# Reading a nanobody interface on a phosphopantetheinyl transferase

The target is a phosphopantetheinyl transferase from Neorhizobium, possibly one domain of the protein.

Target sequence: MTYAVEKTGLDVPRDWVIAATVSAARAAFSGLQALSDVEIAQGARFLRSEDGERYRAAHLLKRHLLGATTGERPQELQFDREVNGKPVLRGITPLDFNLSHSDDWVIAGVSLTGRIGVDVEAERPEPFWREIAGSFLTPAELVAARDSDFLKFWTAKEAGLKAHGAGFAIMPNGVTVAEDGDGFAMQVESMVLRCSWQGLDETHMLAVATTGDMPEIAICRNAAELTAALERISVPVSAAASG

The binder is a 126-residue nanobody, numbered sequentially along its chain rather than by an antibody scheme.

Starting design: QVQLQESGGGLVQAGGSLTLSCAVSGLTFSGYPMGWFRQAPGKEREFVAAISDDGDDIYYTDSVKGRFTISRDNAKNTVFLQMNSLKPEDTAVYYCAASELPGFANPKLFQLYSYWGQGTQVTVSS

Computed backbone of the complex, before any changes:
């Protein structure tokens, strides 16, 4: 490994999810130019300013999380895609990451121990979920699920399928989500995933799915919280590296 | 009131190219993932391509990978399908669709799309 990002696995988190508000990310990354020219150009293509702000916030969060994790400079990170379209960090393995956004929330997850998927979504009126429930719930889940459970099932299945990365091959209504303590478990083909839910506010649910260690989740509503979370992630396990 | 209007269809020889456009009104467009579907005579409607609300996630059915490109212009409320190296089996009515969910792991599920255009005919002659 060319970087001093090596963490012992016992009591030190190796895997992280940051859920940040757009305002927290804007304030924390103010004056930092880490976006690529492509990302700057894409962010400028939004008609609504808040959509462009969310796009920039999500990609700055991605780059700073991965920079903190790898020891690379955020602006120098490069990305590729897997055969089915899942983005990957070029030339740095083992490492998986995943992004999600909804309204004012941007989410970035990283795993050094397995595959990771994240999904955030706002609660919606029950008739919305009922109209599409057969598309993502198994027959047994359709019978058993309460109306208040649809968002949890949706986010869990989205997160799990994103961790798997198989693209279109896997029908969500063919994948069972089984509650397991405070979280859930699912199996997508041969891949066994451990999953958890985290409420972010009164209306937003985050689901995290992983084949590795359950990540630590940092919820950041202001710049100080986000900066502190990134500093915790950057702490070297040994006295070898300087940033 | 949401309206999706496809254009750009027509008759083209095999190996040729077409660009389909879908103009979207009545939505806050940049909040919606968009998809293209097609339906050949006597066949079920099938998924062609999808693009997320922010343009970061793009999906293609296998038979069009490398030949078709989906894109969006959020400043013009328009989604595009560039179709190159067209084959007779690409002959179909092409439909534009919008989803109310910003993420979906399986974009081929047409039930996840709340709004649909009227369709535009593409005919590829040999």
């Amino acid at each position: 490994m060319t970087y001093a990002v090596e963490k012992t696995g016992l009591d030190v988190p190796r895997d992280w999810v940051i859920a940040a508000t757009v305002s927290a990310a804007r304030a924390a990354f103010s004056g930092l130019q880490a976006l690529s020219d492509v990302e700057i150009a894409q962010g400028a293509r939004f008609l609504r300013s808040e959509d462009g702000e969310r796009y920039r916030a999500a990609h700055l969060l991605k780059r700073h999380l991965l920079g903190a994790t790898t020891g690379e400079r955020p602006q120098e990170l490069q990305f590729d895609r897997e055969v089915n379209g899942k983005p990957v960090l070029r030339g740095i393995t083992p490492l998986d990451f995943n992004l999600s956004h909804s309204d004012d929330w941007v989410i970035a997850g990283v795993s050094l121990t397995g595959r990771i998927g994240v999904d955030v979504e706002a609660e919606r009126p029950e008739p919305f979920w009922r109209e599409i429930a057969g598309s993502f719930l198994t027959p047994a889940e359709l019978v058993a699920a309460r109306d208040s459970d649809f968002l949890k099932f949706w986010t869990a299945k989205e997160a799990g399928l994103k961790a798997h990365g198989a693209g279109f091959a896997i029908m969500p209504n063919g994948v069972t989500v089984a509650e397991d303590g405070d979280g859930f478990a699912m199996q997508v083909e041969s891949m066994v995933l451990r999953c958890s839910w985290q409420g972010l506010d009164e209306t937003h649910m985050l689901a995290v799915a992983t084949t590795g260690d359950m990540p630590e989740i940092a919820i950041c509503r202001n710049a100080a919280e986000l900066t502190a979370a990134l500093e915790r992630i950057s702490v070297p396990v040994s006295a070898a590296a300087s940033g | 009131q949401v309206q999706l209007q496809e254009s750009g269809g027509g008759l083209v020889q095999a190996g040729g190219s077409l660009t389909l456009s879908c103009a979207v009104s009545g939505l806050t467009f940049s909040g919606y993932p968009m998809g293209w579907f097609r339906q050949a005579p006597g066949k079920e409607r099938e998924f062609v391509a999808a693009i997320s609300d922010d343009g970061d996630d793009i999906y293609y059915t296998d038979s069009v990978k490398g030949r078709f490109t989906i894109s969006r212009d959020n400043a013009k409320n328009t989604v595009f399908l560039q179709m190159n190296s067209l084959k007779p089996e690409d002959t179909a009515v092409y439909y534009c669709a919008a989803s109310e969910l910003p993420g979906f792991a399986n974009p081929k599920l047409f039930q996840l799309y709340s709004y649909w255009g009227q369709g535009t005919q593409v005919t590829v002659s040999s």

The site spans helices, strands and loops. At the start, the binder's CDR1 and CDR2 loops meet target residues including F46, R48, Y55 and H101, while CDR3 lies against target F128, W154, E158 and F168.

All structures and binding effects here are computed and would need experiments to confirm them. Each round is compared with the baseline, the best design so far.

## Round 1: I58->R

How does I58->R look for binding? Promising: predicted binding improves. Neither side chain at this CDR2 position touches the target steadily. Binder D56 gains packing on target Y55 and binder F104 loses a backbone hydrogen bond, but these shifts do not clearly explain the gain. R58 joins the baseline.

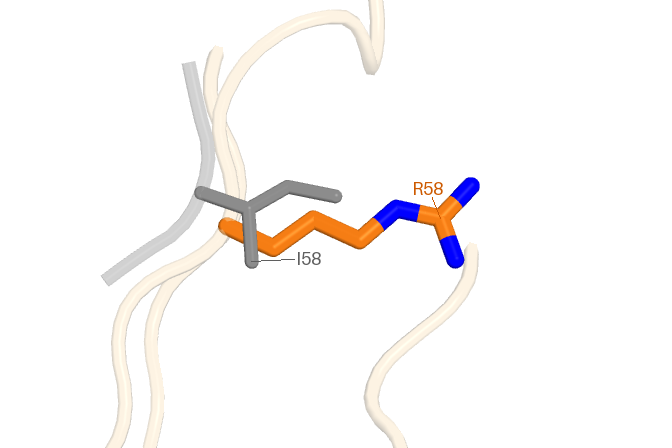
I58->R, with the old side chain gray and the new one orange; target residues, blue in these close-ups, are too distant to appear here. These views use one predicted model apiece and draw its polar contacts as dashes; a bond that most other predictions lack is treated as absent in the text.

## Round 2: G31->S

Does G31->S damage binding? It does; predicted binding suffers. The CDR1 glycine has no steady contact, and serine only grazes target R48. Binder F104 and A105 gain contacts with target E158, so the contacts leave the decline unexplained. G31 stays for the next round.

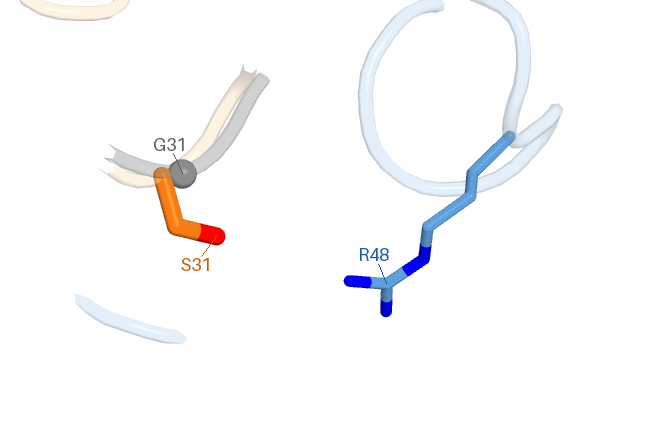
G31->S beside target R48.

## Round 3: N106->Y + K108->W

What should we expect from N106->Y + K108->W? Binding is likely to be severely impaired. In CDR3, N106 hydrogen-bonds to the backbone of target F168 and I170. Tyrosine instead bonds to the backbone of target E158 and packs around it, while W108 extends lysine's contact with target F168 to M171 and P172. The added packing may not repay the lost asparagine bonds. The pair is dropped.

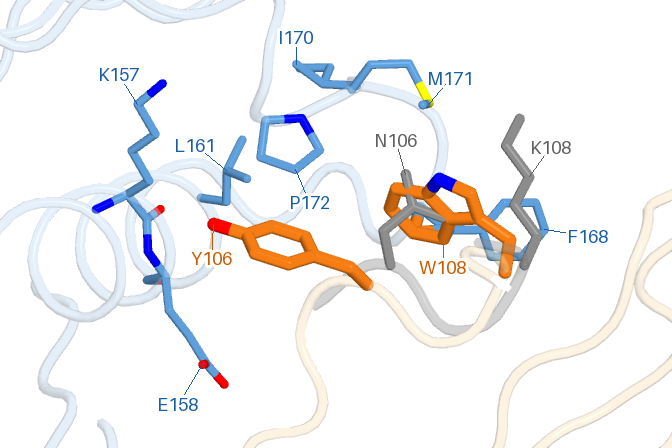
N106->Y + K108->W near target E158, F168, I170 and P172.

## Round 4: T28->V + S30->T + L109->D

Does T28->V + S30->T + L109->D hold the target as well as before? No, its predicted hold is far weaker. In CDR1, V28 loses threonine's contact with target R48, and T30 trades target F46 and a hydrogen bond to D51 for packing on L47. In CDR3, D109 bonds to target S135 but abandons leucine's nonpolar partners, M171 and P172. Binder N106 also loses both its bonds to the target backbone. Any of these could matter, and none of the changes is kept.

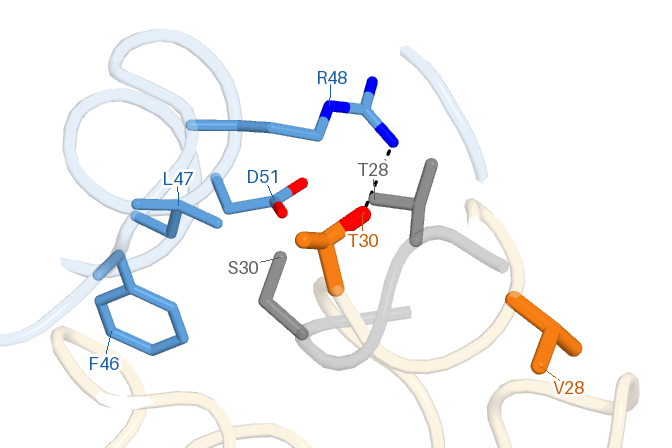
S30->T + T28->V with target F46, L47, R48 and D51.

## Round 5: D54->E

How does D54->E affect recognition of the target? Predicted recognition suffers badly. In CDR2, D54 packs on target F46 and Y55 and makes a backbone hydrogen bond to Q42. Glutamate barely reaches Q42 and Y55. Binder D56 gains a salt bridge with target R81, but binder S30 and D56 each lose a hydrogen bond. Since the charge is unchanged, the extra length probably disturbs the fit. D54 stays.

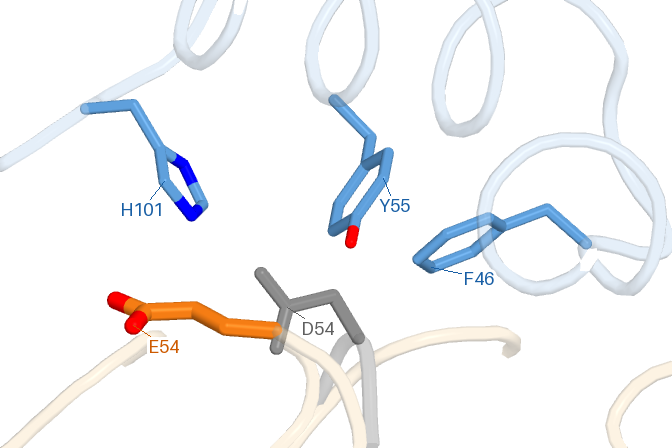
D54->E beside target F46, Y55 and H101.

## Round 6: F104->I + Y113->K

Does F104->I + Y113->K bind more tightly than the baseline? Yes, according to the prediction. In CDR3, I104 gives up phenylalanine's packing on target W154 and only brushes E158. Y113 has no steady contact, whereas K113 packs on target F128 and I132 and forms a salt bridge with E131. Lysine suits such a spot, with a nonpolar stem and a positive tip, though this round cannot divide the credit. Both changes carry forward.

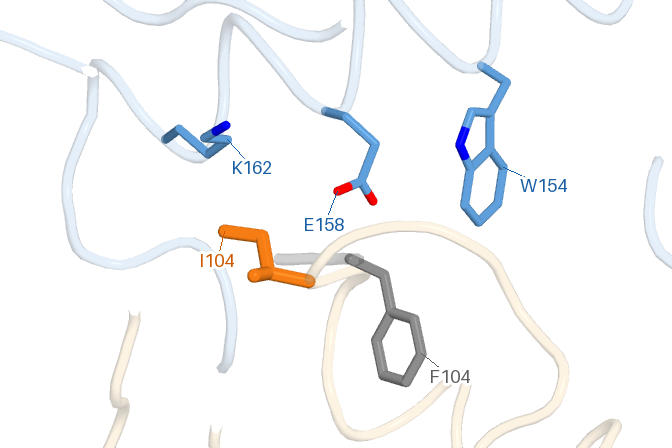
F104->I near target W154, E158 and K162.

## Round 7: D56->K + D57->G + I104->P

How does D56->K + D57->G + I104->P look for binding? Very poor in the prediction, which finds no reliable placement for the binder. In the baseline, CDR2's D56 hydrogen-bonds to target H59 and, through backbone, R81; binder D57 and I104 touch the target only lightly. Charge reversal or altered loop flexibility could be responsible, but the new contacts are unknown. The baseline stands.

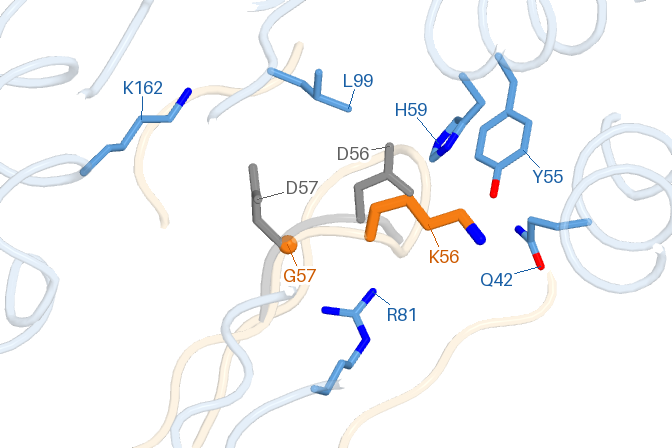
D56->K + D57->G laid onto the earlier pose, near target Y55, H59, R81 and K162.

## Round 8: D57->W + R58->L

Does D57->W + R58->L harm binding? It does, and the predicted loss is large. In CDR2, W57 turns a faint contact with target K162 into packing on K86, P87 and K162. L58 only skims target R81, which arginine packs against despite their like charges. Binder D53 loses its bond to target H101, and binder D54 loses packing, suggesting that the loop is displaced. Neither change is kept.

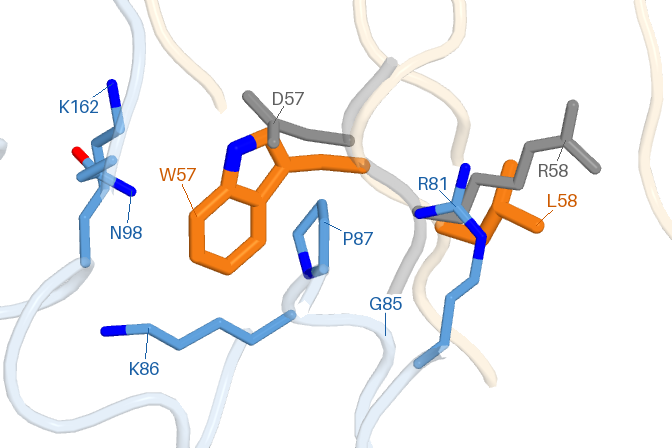
D57->W + R58->L near target R81, K86, P87 and K162.

## Round 9: K113->E

What is the expected outcome of K113->E? Binding is likely impaired relative to the baseline. Glutamate still packs on target I132, but loses F128 and replaces the salt bridge to E131 with two nearby negative charges. This single change supports the inference that a positive charge suits the position. K113 stays.

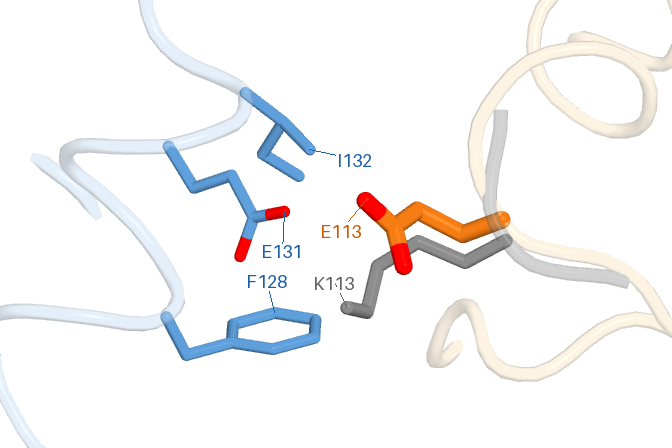
K113->E with target F128, E131 and I132.

## Round 10: E100->N

Does E100->N keep the baseline's hold on the target? No, it is predicted to hold far less well. In CDR3, E100 only grazes target R124 and F128, while asparagine makes a backbone hydrogen bond to R124. Binder D54, R58 and K65 each lose a packing contact. The lost negative charge may matter near an arginine, but the local contacts hardly explain so large a drop. E100 remains.

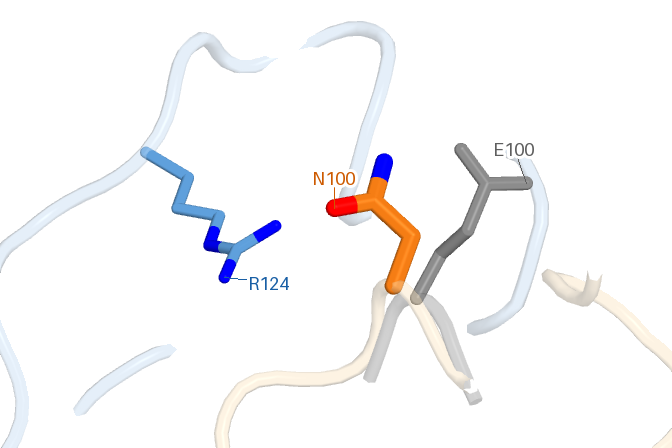
E100->N beside target R124.

## Round 11: D54->I + G55->W + R58->E

What does D54->I + G55->W + R58->E do to recognition? Predicted recognition suffers. I54 loses aspartate's packing on target F46 and Y55, gaining a backbone bond to H59. Binder G55 scarcely touches the target, whereas W55 packs on several target residues, including H59 and L99, and bonds to H101. E58 barely meets target R81 despite the opposite charge, and binder D56 loses its bond to target H59. The new contacts apparently cannot offset the CDR2 rearrangement, and the set is dropped.

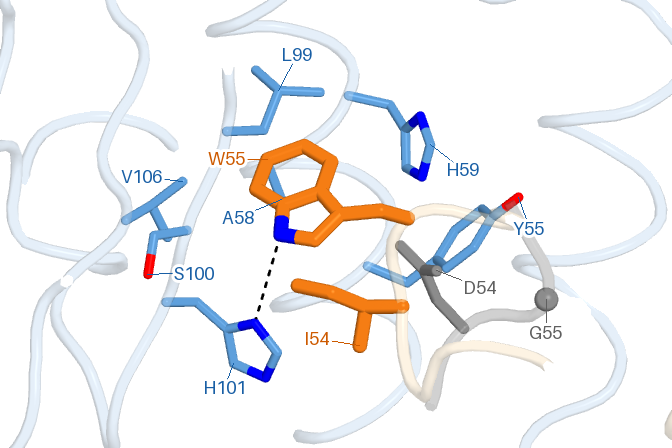
G55->W + D54->I, with the old binder laid onto the new pose, near target H59, L99 and H101.

## Round 12: G31->S + P107->A + L112->E

Does G31->S + P107->A + L112->E bind more tightly? Yes, tighter binding is predicted. Where glycine has no steady contact, S31 now hydrogen-bonds to target R48. In CDR3, A107 preserves proline's packing on target F168, and E112 replaces leucine's glancing contacts with a hydrogen bond to target S135. G31->S alone fares worse in round 2, so its effect may depend on context, or the other changes may outweigh it. All three enter the baseline.

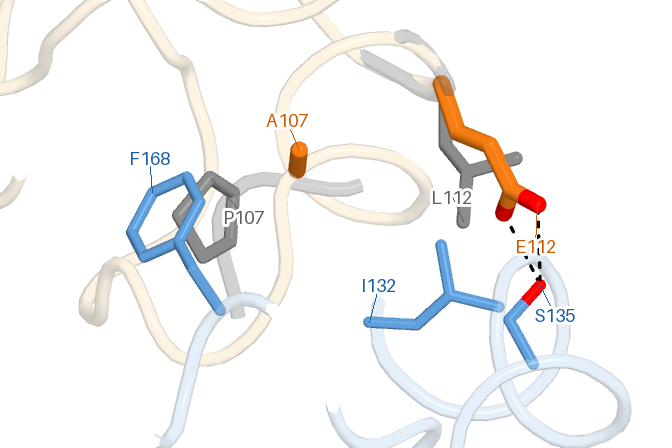
L112->E + P107->A with target I132, S135 and F168.

## Round 13: A107->S

How does A107->S look for binding? Unremarkable, with predicted binding about the same. Serine keeps the packing on target F168 and adds a hydrogen bond between their backbones, to no evident benefit. Either small side chain seems to fit, and A107 is retained.

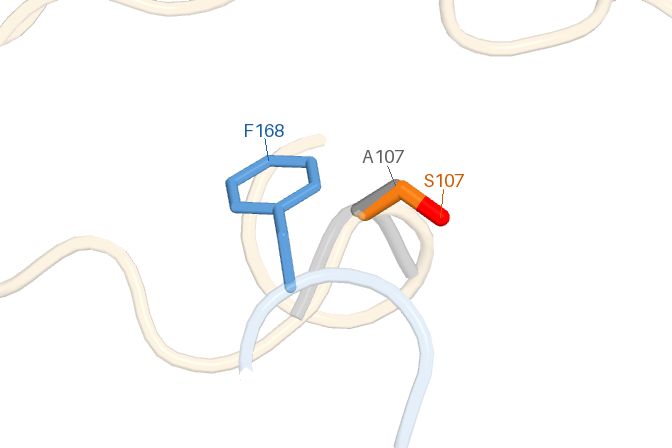
A107->S against target F168.

## Round 14: P102->N + G103->N

Does P102->N + G103->N damage binding? It does, heavily, in the prediction. In CDR3, P102 packs on target E121, F128, W129 and W154, while G103 hardly touches E158. Both asparagines hydrogen-bond to target E121, and N103 also bonds to D119 and packs on E158, but proline's aromatic contacts vanish. Polar bonds must compete with water and may be poor compensation for that packing. The pair is dropped.

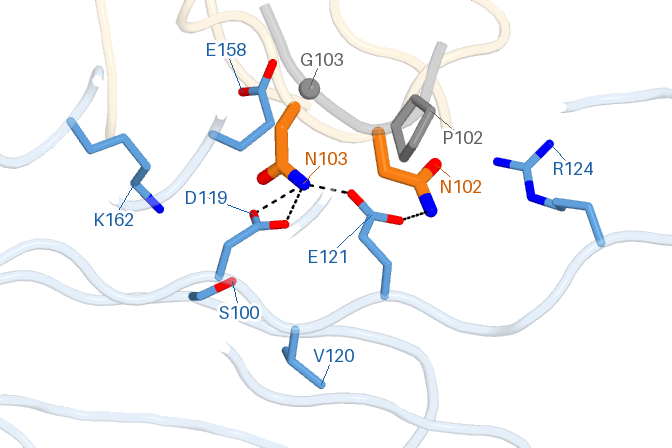
P102->N + G103->N near target D119, E121 and E158.

## Round 15: L109->V

What should we expect from L109->V? Binding is likely comparable to the baseline. Valine packs on target S135, W154 and P172, just as leucine does, suggesting that this patch accepts a somewhat smaller nonpolar side chain. L109 stays.

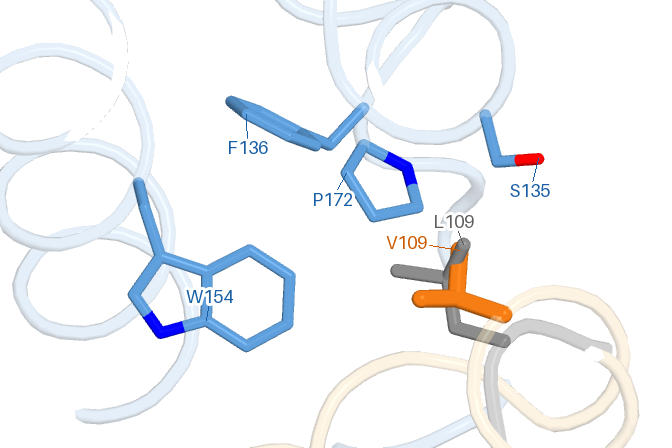
L109->V with target S135, F136, W154 and P172.

## Round 16: D54->W + G55->Y

Does D54->W + G55->Y hold on as well as before? No, its modelled hold is much weaker. W54 keeps aspartate's packing partners and adds target R54 and A58. The binder's new tyrosine packs on target Q42, F46 and Y55 and makes a backbone bond to R81, which glycine only brushes. Binder S31 loses its bond to target R48. Two large rings may strain this turn, though the contacts alone do not explain the loss. Neither is kept.

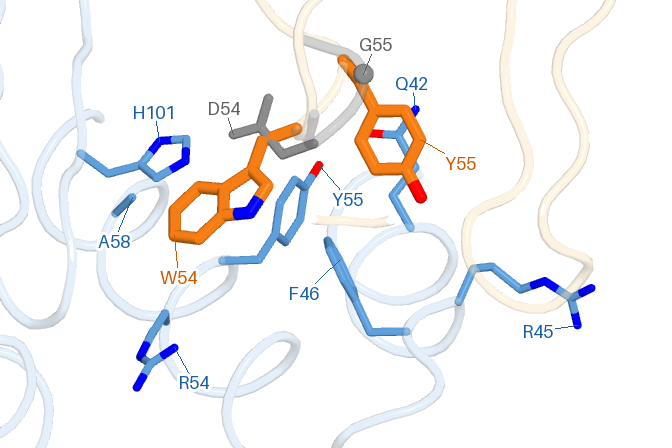
D54->W + G55->Y near target Q42, F46, Y55 and H101.

## What this target wants from a binder

The best design is the one from round 12, carrying G31->S + I58->R + F104->I + P107->A + L112->E + Y113->K. Its interface is confidently modelled, and its predicted binding is far better than at the start.

Final design: QVQLQESGGGLVQAGGSLTLSCAVSGLTFSSYPMGWFRQAPGKEREFVAAISDDGDDRYYTDSVKGRFTISRDNAKNTVFLQMNSLKPEDTAVYYCAASELPGIANAKLFQEKSYWGQGTQVTVSS

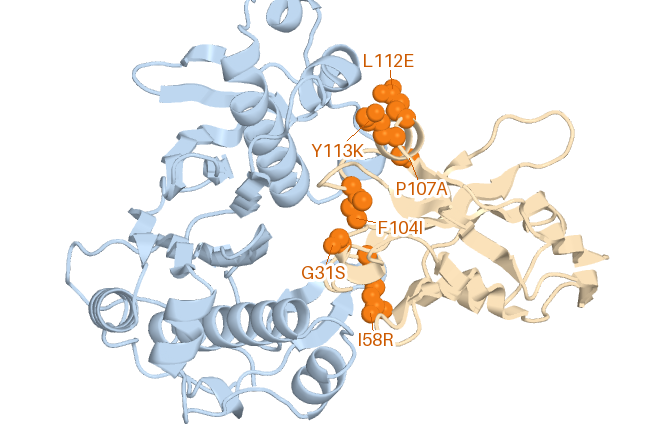
The final complex, with the target pale blue, the binder pale orange and the changed side chains as orange spheres.

In CDR3, the predictions favor nonpolar L101 and P102 against the target's aromatic patch around F128 and W154, and N106 bonding to the backbone of target F168 and I170. They accept alanine or serine at binder position 107 and leucine or valine at 109. Binder position 113 prefers lysine to glutamate beside target E131, and position 100 prefers glutamate to asparagine.

In CDR1 and CDR2, they favor compact, mostly polar residues: binder S30 bonding to target D51, D53 to target H101 and D56 to target H59, with short D54 and G55 between the last two. Binder R58 is preferred to isoleucine for unclear reasons. The S31 and E112 hydrogen bonds belong to a favored combination whose parts remain unseparated.

The predictions argue against lengthening binder D54, crowding CDR2 with aromatic rings, or trading nonpolar packing in CDR3 for polar bonds. Much of that evidence comes from combined changes, but it repeatedly suggests that extra contacts are worth little if they disturb the existing fit.